# Designing a nanobody against an Algiphilus VOC family protein

The target is a VOC family protein from Algiphilus.

Target sequence: MSGIGIDGVRQIAVTVSDLDRAVHFYADVLGMDLRFRNEKLAFFDCGTTRLLLALKGQDDADGIVLYFEVADIFTAVDTLRDSGIAIEKEPACLARMAGRAMWVSFFRDSEGALAALIAEHADDGGTDAPDAA

Starting nanobody, numbered sequentially along the chain: QVQLQESGGGLVQAGGSLRLSCAASGRTDSIDDMGWFRQAPGKEREFVAAVNWSSGTTYNADSVKGRFTISRDNAKNTVSLQMNSLKPEDTAVYYCAALKIISKYNFYPFYWGQGTQVTVSS

All structures and outcomes are computed rather than measured, with each effect judged by comparing how predicted interfaces score.

## Variant 1

Problem: What does Y59R/S103N/Y108L/F110R do to the starting nanobody?

Solution: Predicted binding is greatly reduced, and the binder cannot be placed reliably. Its Y108 originally lies against target L41 and L52, and its F110 against target F36 and F43. Arginine at 110 probably suits this hydrophobic surface poorly.

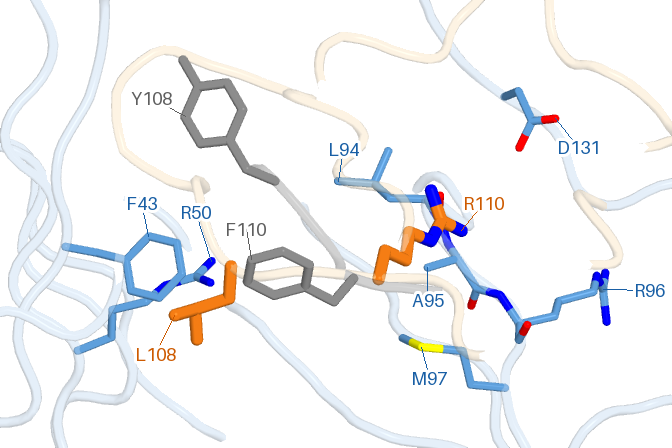
F110R and Y108L overlaid on the earlier pose near target F43 and R50, with old side chains gray, new ones orange and target residues blue. Each close-up shows one of several predicted models, with close polar atoms joined by dashes; the text follows the consensus of the predictions, so the two can differ.

## Variant 2

Problem: How does D33E/Y105D/Y108E fare?

Solution: It is far inferior by the score, with no dependable pose. Binder Y105 normally rests on target K89, L94 and F106. Replacing both tyrosines with acids plausibly puts charge where nonpolar contact is needed.

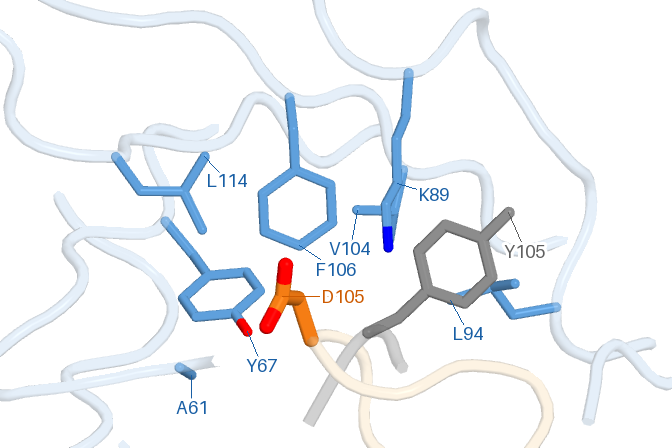
Y105D overlaid on the earlier pose near target K89, L94 and F106.

## Variant 3

Problem: What follows from S55G/K100G/N106S?

Solution: A much weaker binder is expected, its placement uncertain. Glycine cannot keep the salt bridge from binder K100 to target D131 and may loosen CDR3.

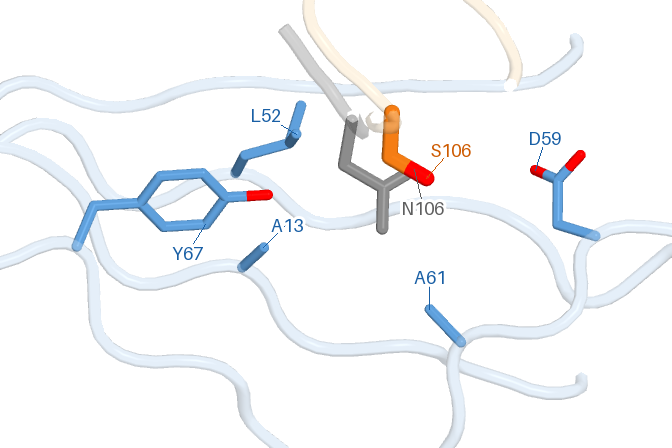
N106S overlaid on the earlier pose near target A13 and Y67.

## Variant 4

Problem: Does S55F/Y59I/P109L help or hurt?

Solution: Predicted binding is reduced. Binder Y59 originally hydrogen-bonds to the backbone of target E39, which an isoleucine side chain cannot do. Without a reliable pose, that explanation is tentative.

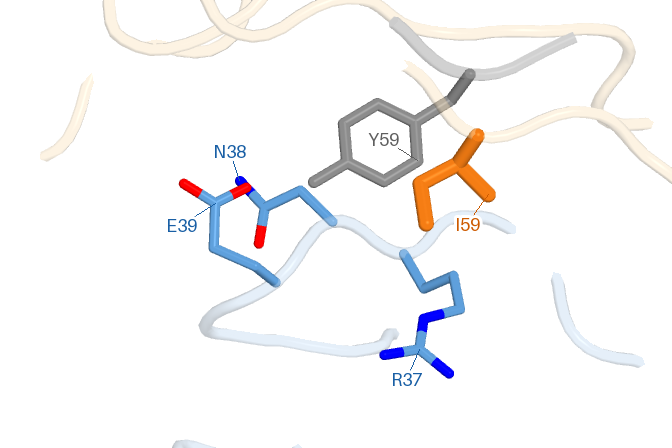
Y59I beside target R37, N38 and E39.

## Variant 5

Problem: What happens with L99E/I102Y/K104S?

Solution: The variant is far inferior by the score, and its pose is unresolved. Binder L99 sits against target F36 and L41 in the running best, so glutamate there might pay heavily for shedding water.

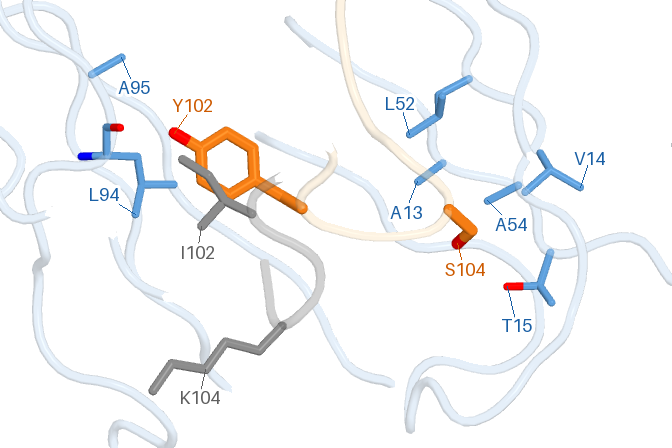
K104S and I102Y overlaid on the earlier pose near target L52 and L94.

## Variant 6

Problem: How does D33F/Y105V/Y108F compare?

Solution: Predicted binding is sharply reduced, with no trustworthy placement. Phenylalanine cannot reproduce the hydrogen bond from binder D33 to target N38, and valine at 105 offers less surface to target L94 and F106. Either could matter.

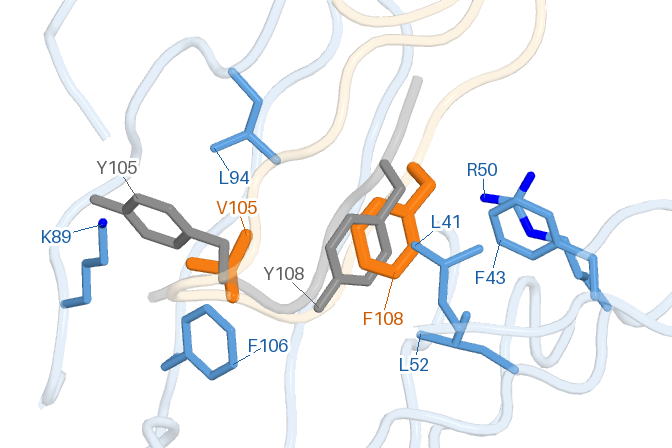
Y105V and Y108F among target L41, L52, L94 and F106.

## Variant 7

Problem: What does N106L/Y108P/P109F bring?

Solution: It is expected to be a stronger binder and becomes the running best. Binder L106 keeps the backbone hydrogen bond to target Q11 and adds contact with target A54. Binder P108 trades target L41 for F43 and R50 while retaining L52, and binder F109 still meets target A95. A better hydrophobic fit across CDR3 seems likely.

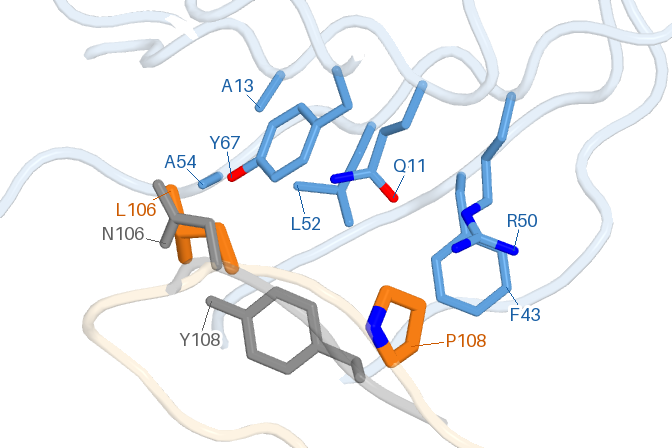
N106L and Y108P near target Q11, F43, L52 and A54.

## Variant 8

Problem: Where does adding R27H/K100N/P108E lead?

Solution: The result is inferior by the score. Binder E108 gains a salt bridge to target R50 but loses proline's contact with target L52, while binder Y105 leaves target L94 and V104. The charge pair apparently fails to repay the lost packing.

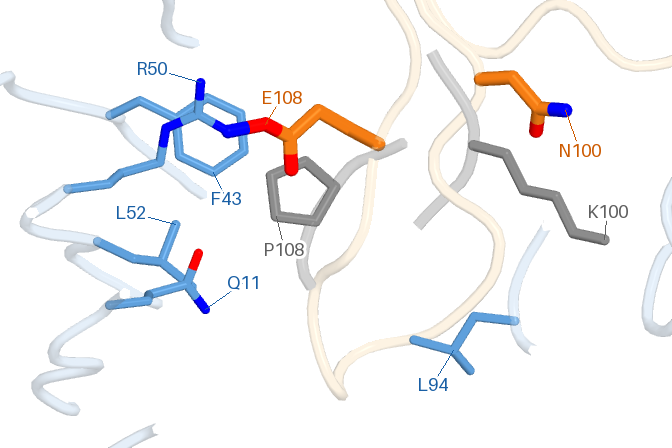
P108E and K100N with target F43, R50 and L94.

## Variant 9

Problem: What is the effect of N52D/L99I/K100R/Y111R?

Solution: Predicted binding is improved, and all four mutations carry forward. Binder I99 preserves contact with target F36, the new arginines only graze target P130 and M97, and binder D52 sits near the similarly charged target E39. These contacts do not explain the gain.

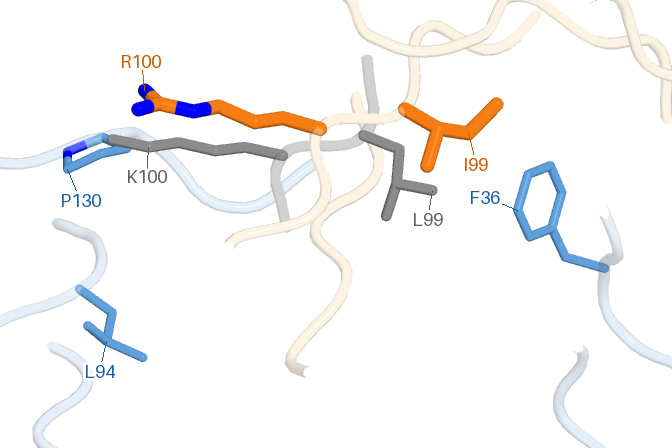
K100R and L99I near target F36 and P130.

## Variant 10

Problem: Is I101R/Y105F/F109V a gain or a loss?

Solution: A much weaker binder is expected, and no pose is convincing. In the running best, I101 touches target L41, and F109 covers target L94, A95 and M102. Charging one and shrinking the other probably undermines both hydrophobic contacts.

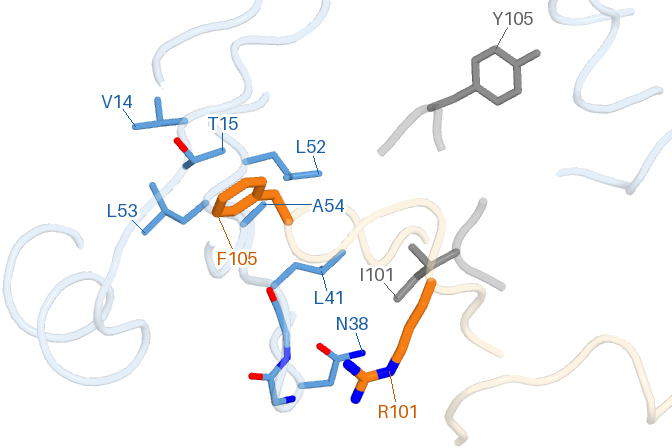
Y105F and I101R overlaid on the earlier pose near target K40, L41 and L52.

## Variant 11

Problem: What about R100K/Y105L/R111N?

Solution: Predicted binding is reduced. Binder L105 keeps most of tyrosine's contacts but no longer reaches target K89, and positions 100 and 111 lose their glancing contacts. The ring's broader surface may be what is missed.

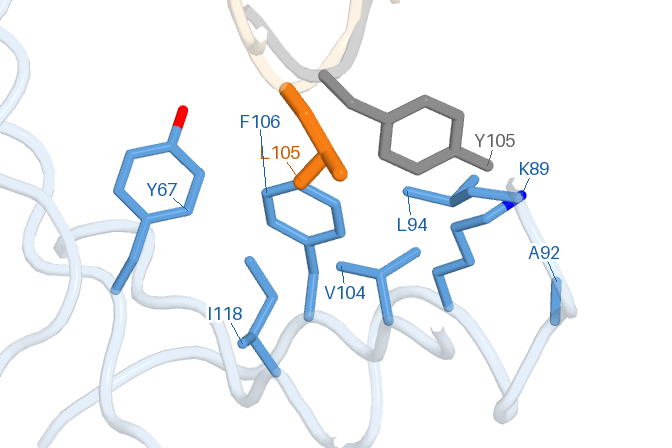
Y105L beside target K89, L94, V104 and F106.

## Variant 12

Problem: How does the design respond to D33S/K104G/F107N?

Solution: It is far superior by the score and becomes the running best. Where binder F107 made only packing contacts, N107 hydrogen-bonds to target Q11 and Y67, suggesting that an amide suits these polar side chains. Binder S33 retains the hydrogen bond to target N38. The pose shifts, perhaps helped by glycine's flexibility, and binder D32 and E44 gain salt bridges to target K40 and R35, respectively.

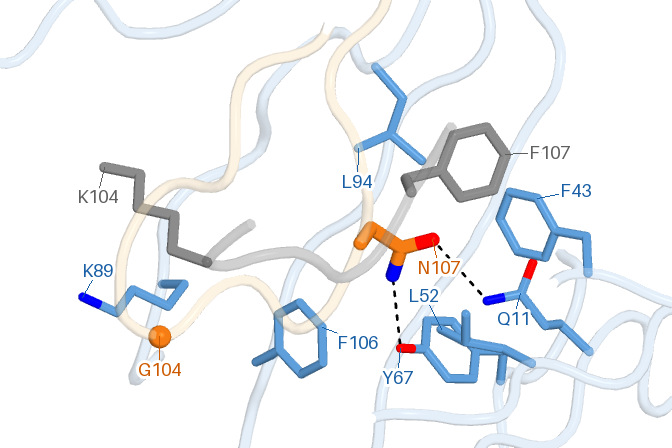
F107N and K104G near target Q11, Y67 and K89.

## Variant 13

Problem: What comes of I102N/Y105R/N107L/F109H?

Solution: Predicted binding is greatly reduced. Binder L107 forfeits the hydrogen bonds to target Q11 and Y67, and binder R105 abandons tyrosine's seat on target K89, A92, V104 and F106. New hydrogen bonds, including one to target T15, apparently cannot compensate.

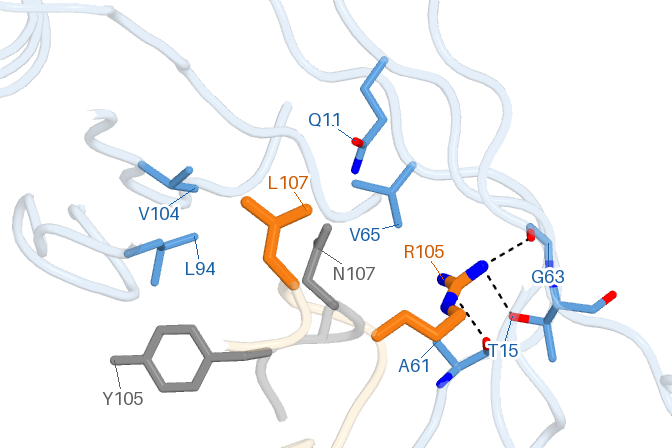
Y105R and N107L near target Q11, T15 and L94, with the old binder overlaid on the new pose.

## Variant 14

Problem: Which way does Y59I/L106R/F109W move the prediction?

Solution: This is expected to be a much weaker binder. Its L106 previously nestled among target A13, A61, V65 and F106. Arginine hydrogen-bonds to target T15 and the A61 backbone but leaves the rest of that nonpolar patch, probably a poor exchange. Binder I59 also loses target E39.

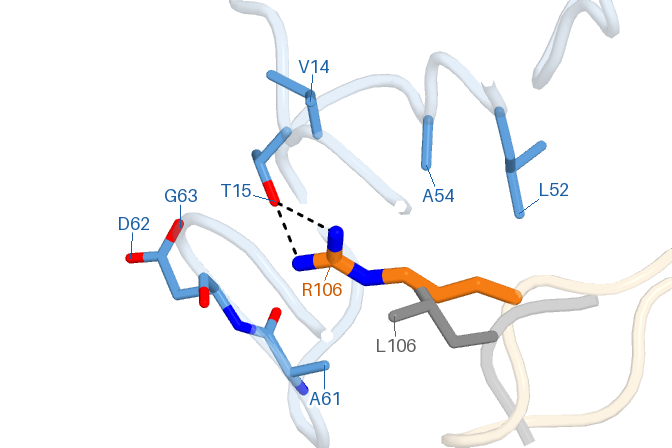
L106R beside target T15 and A61.

## Variant 15

Problem: What does D52N/G104K/F109P change?

Solution: By the score, it is far inferior. Binder N52 removes a like-charge pairing with target E39, and binder K104 gains a salt bridge to target E88. However, binder P109 loses target A92 and C93, and binder Y105 loses target E90 and A92, which may outweigh the better electrostatics.

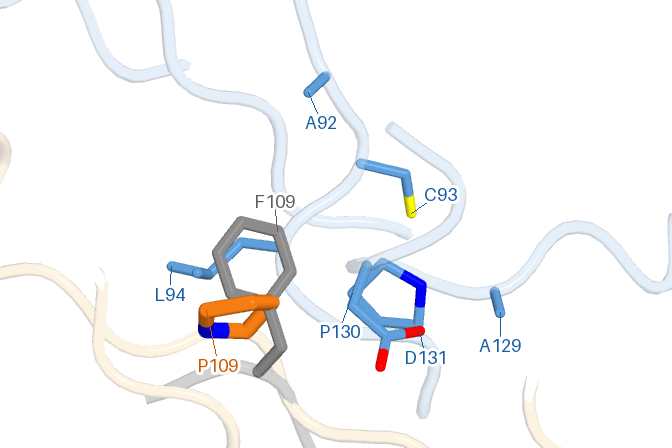
F109P near target A92, C93, L94 and D131.

## Variant 16

Problem: How does D52Y/G104R/Y105F turn out?

Solution: Predicted binding is much reduced. The pose shifts, with binder R104 lying against target L41 and L52, and the salt bridges to target K40 and R35 disappear. Binder F105 lacks the hydroxyl that presumably bonded to the backbone of target E90.

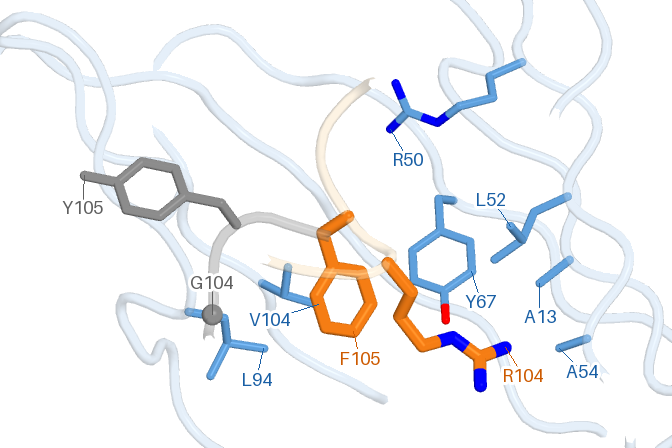
Y105F and G104R near target R50, L52 and Y67, with the old binder overlaid on the new pose.

## Variant 17

Problem: What results from S55N/G104L/F109Y?

Solution: The variant is far inferior by the score. Binder L104 reaches target A54, and binder Y109 hydrogen-bonds to the backbone of target L94, but in the shifted pose binder Y105 leaves target K89 and E90. A side chain at 104 may reroute the loop.

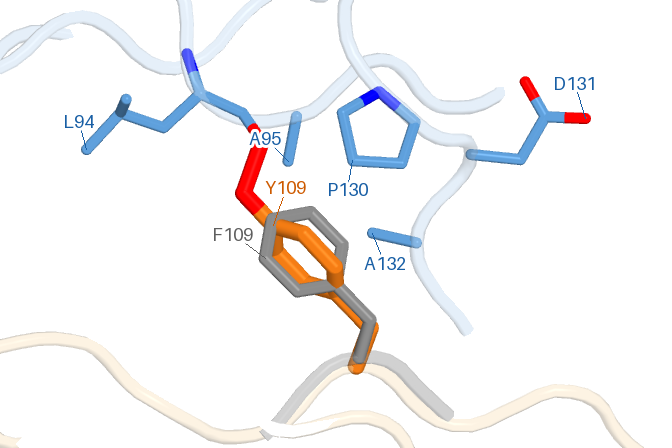
F109Y near target L94, A95 and P130, with the old binder overlaid on the new pose.

## What the target wants

The overall best is variant 12, which carries D33S/N52D/L99I/K100R/K104G/N106L/F107N/Y108P/P109F/Y111R and is expected to be a much stronger binder than the start.

Final sequence: QVQLQESGGGLVQAGGSLRLSCAASGRTDSIDSMGWFRQAPGKEREFVAAVDWSSGTTYNADSVKGRFTISRDNAKNTVSLQMNSLKPEDTAVYYCAAIRIISGYLNPFFRWGQGTQVTVSS

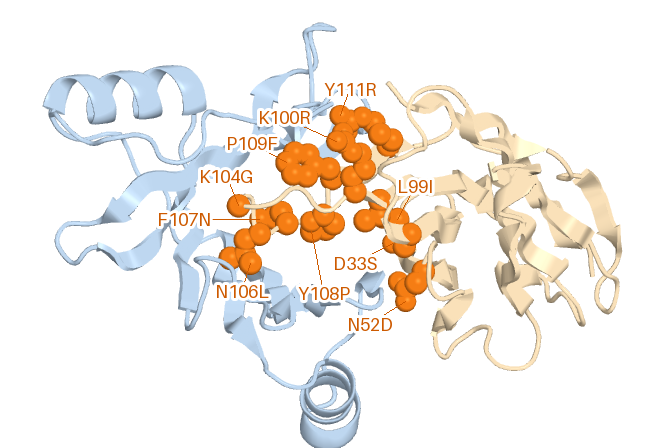
The final complex, with the target pale blue, the binder pale orange and mutated side chains as orange spheres.

Because mutations come in groups, each position's preference is an inference. The predictions favor a largely hydrophobic CDR3: Y105 against target K89, V104 and F106; L106 against target A13 and V65; P108 against target F36, L41 and F43; and F109 along target A92 to L94. Binder I99 and F110 also cover target F36. Within this loop, they favor glycine at 104 and an amide at 107 to pair with target Q11 and Y67. Around it, binder S33 bonds to target N38, and binder D32, E44 and R100 pair with target K40, R35 and D131.

The predictions disfavor charge at the binder's hydrophobic positions, large side chains at 104, and the tested replacements of Y105 or F109. An extra salt bridge or hydrogen bond seldom appears to pay when it displaces this packing.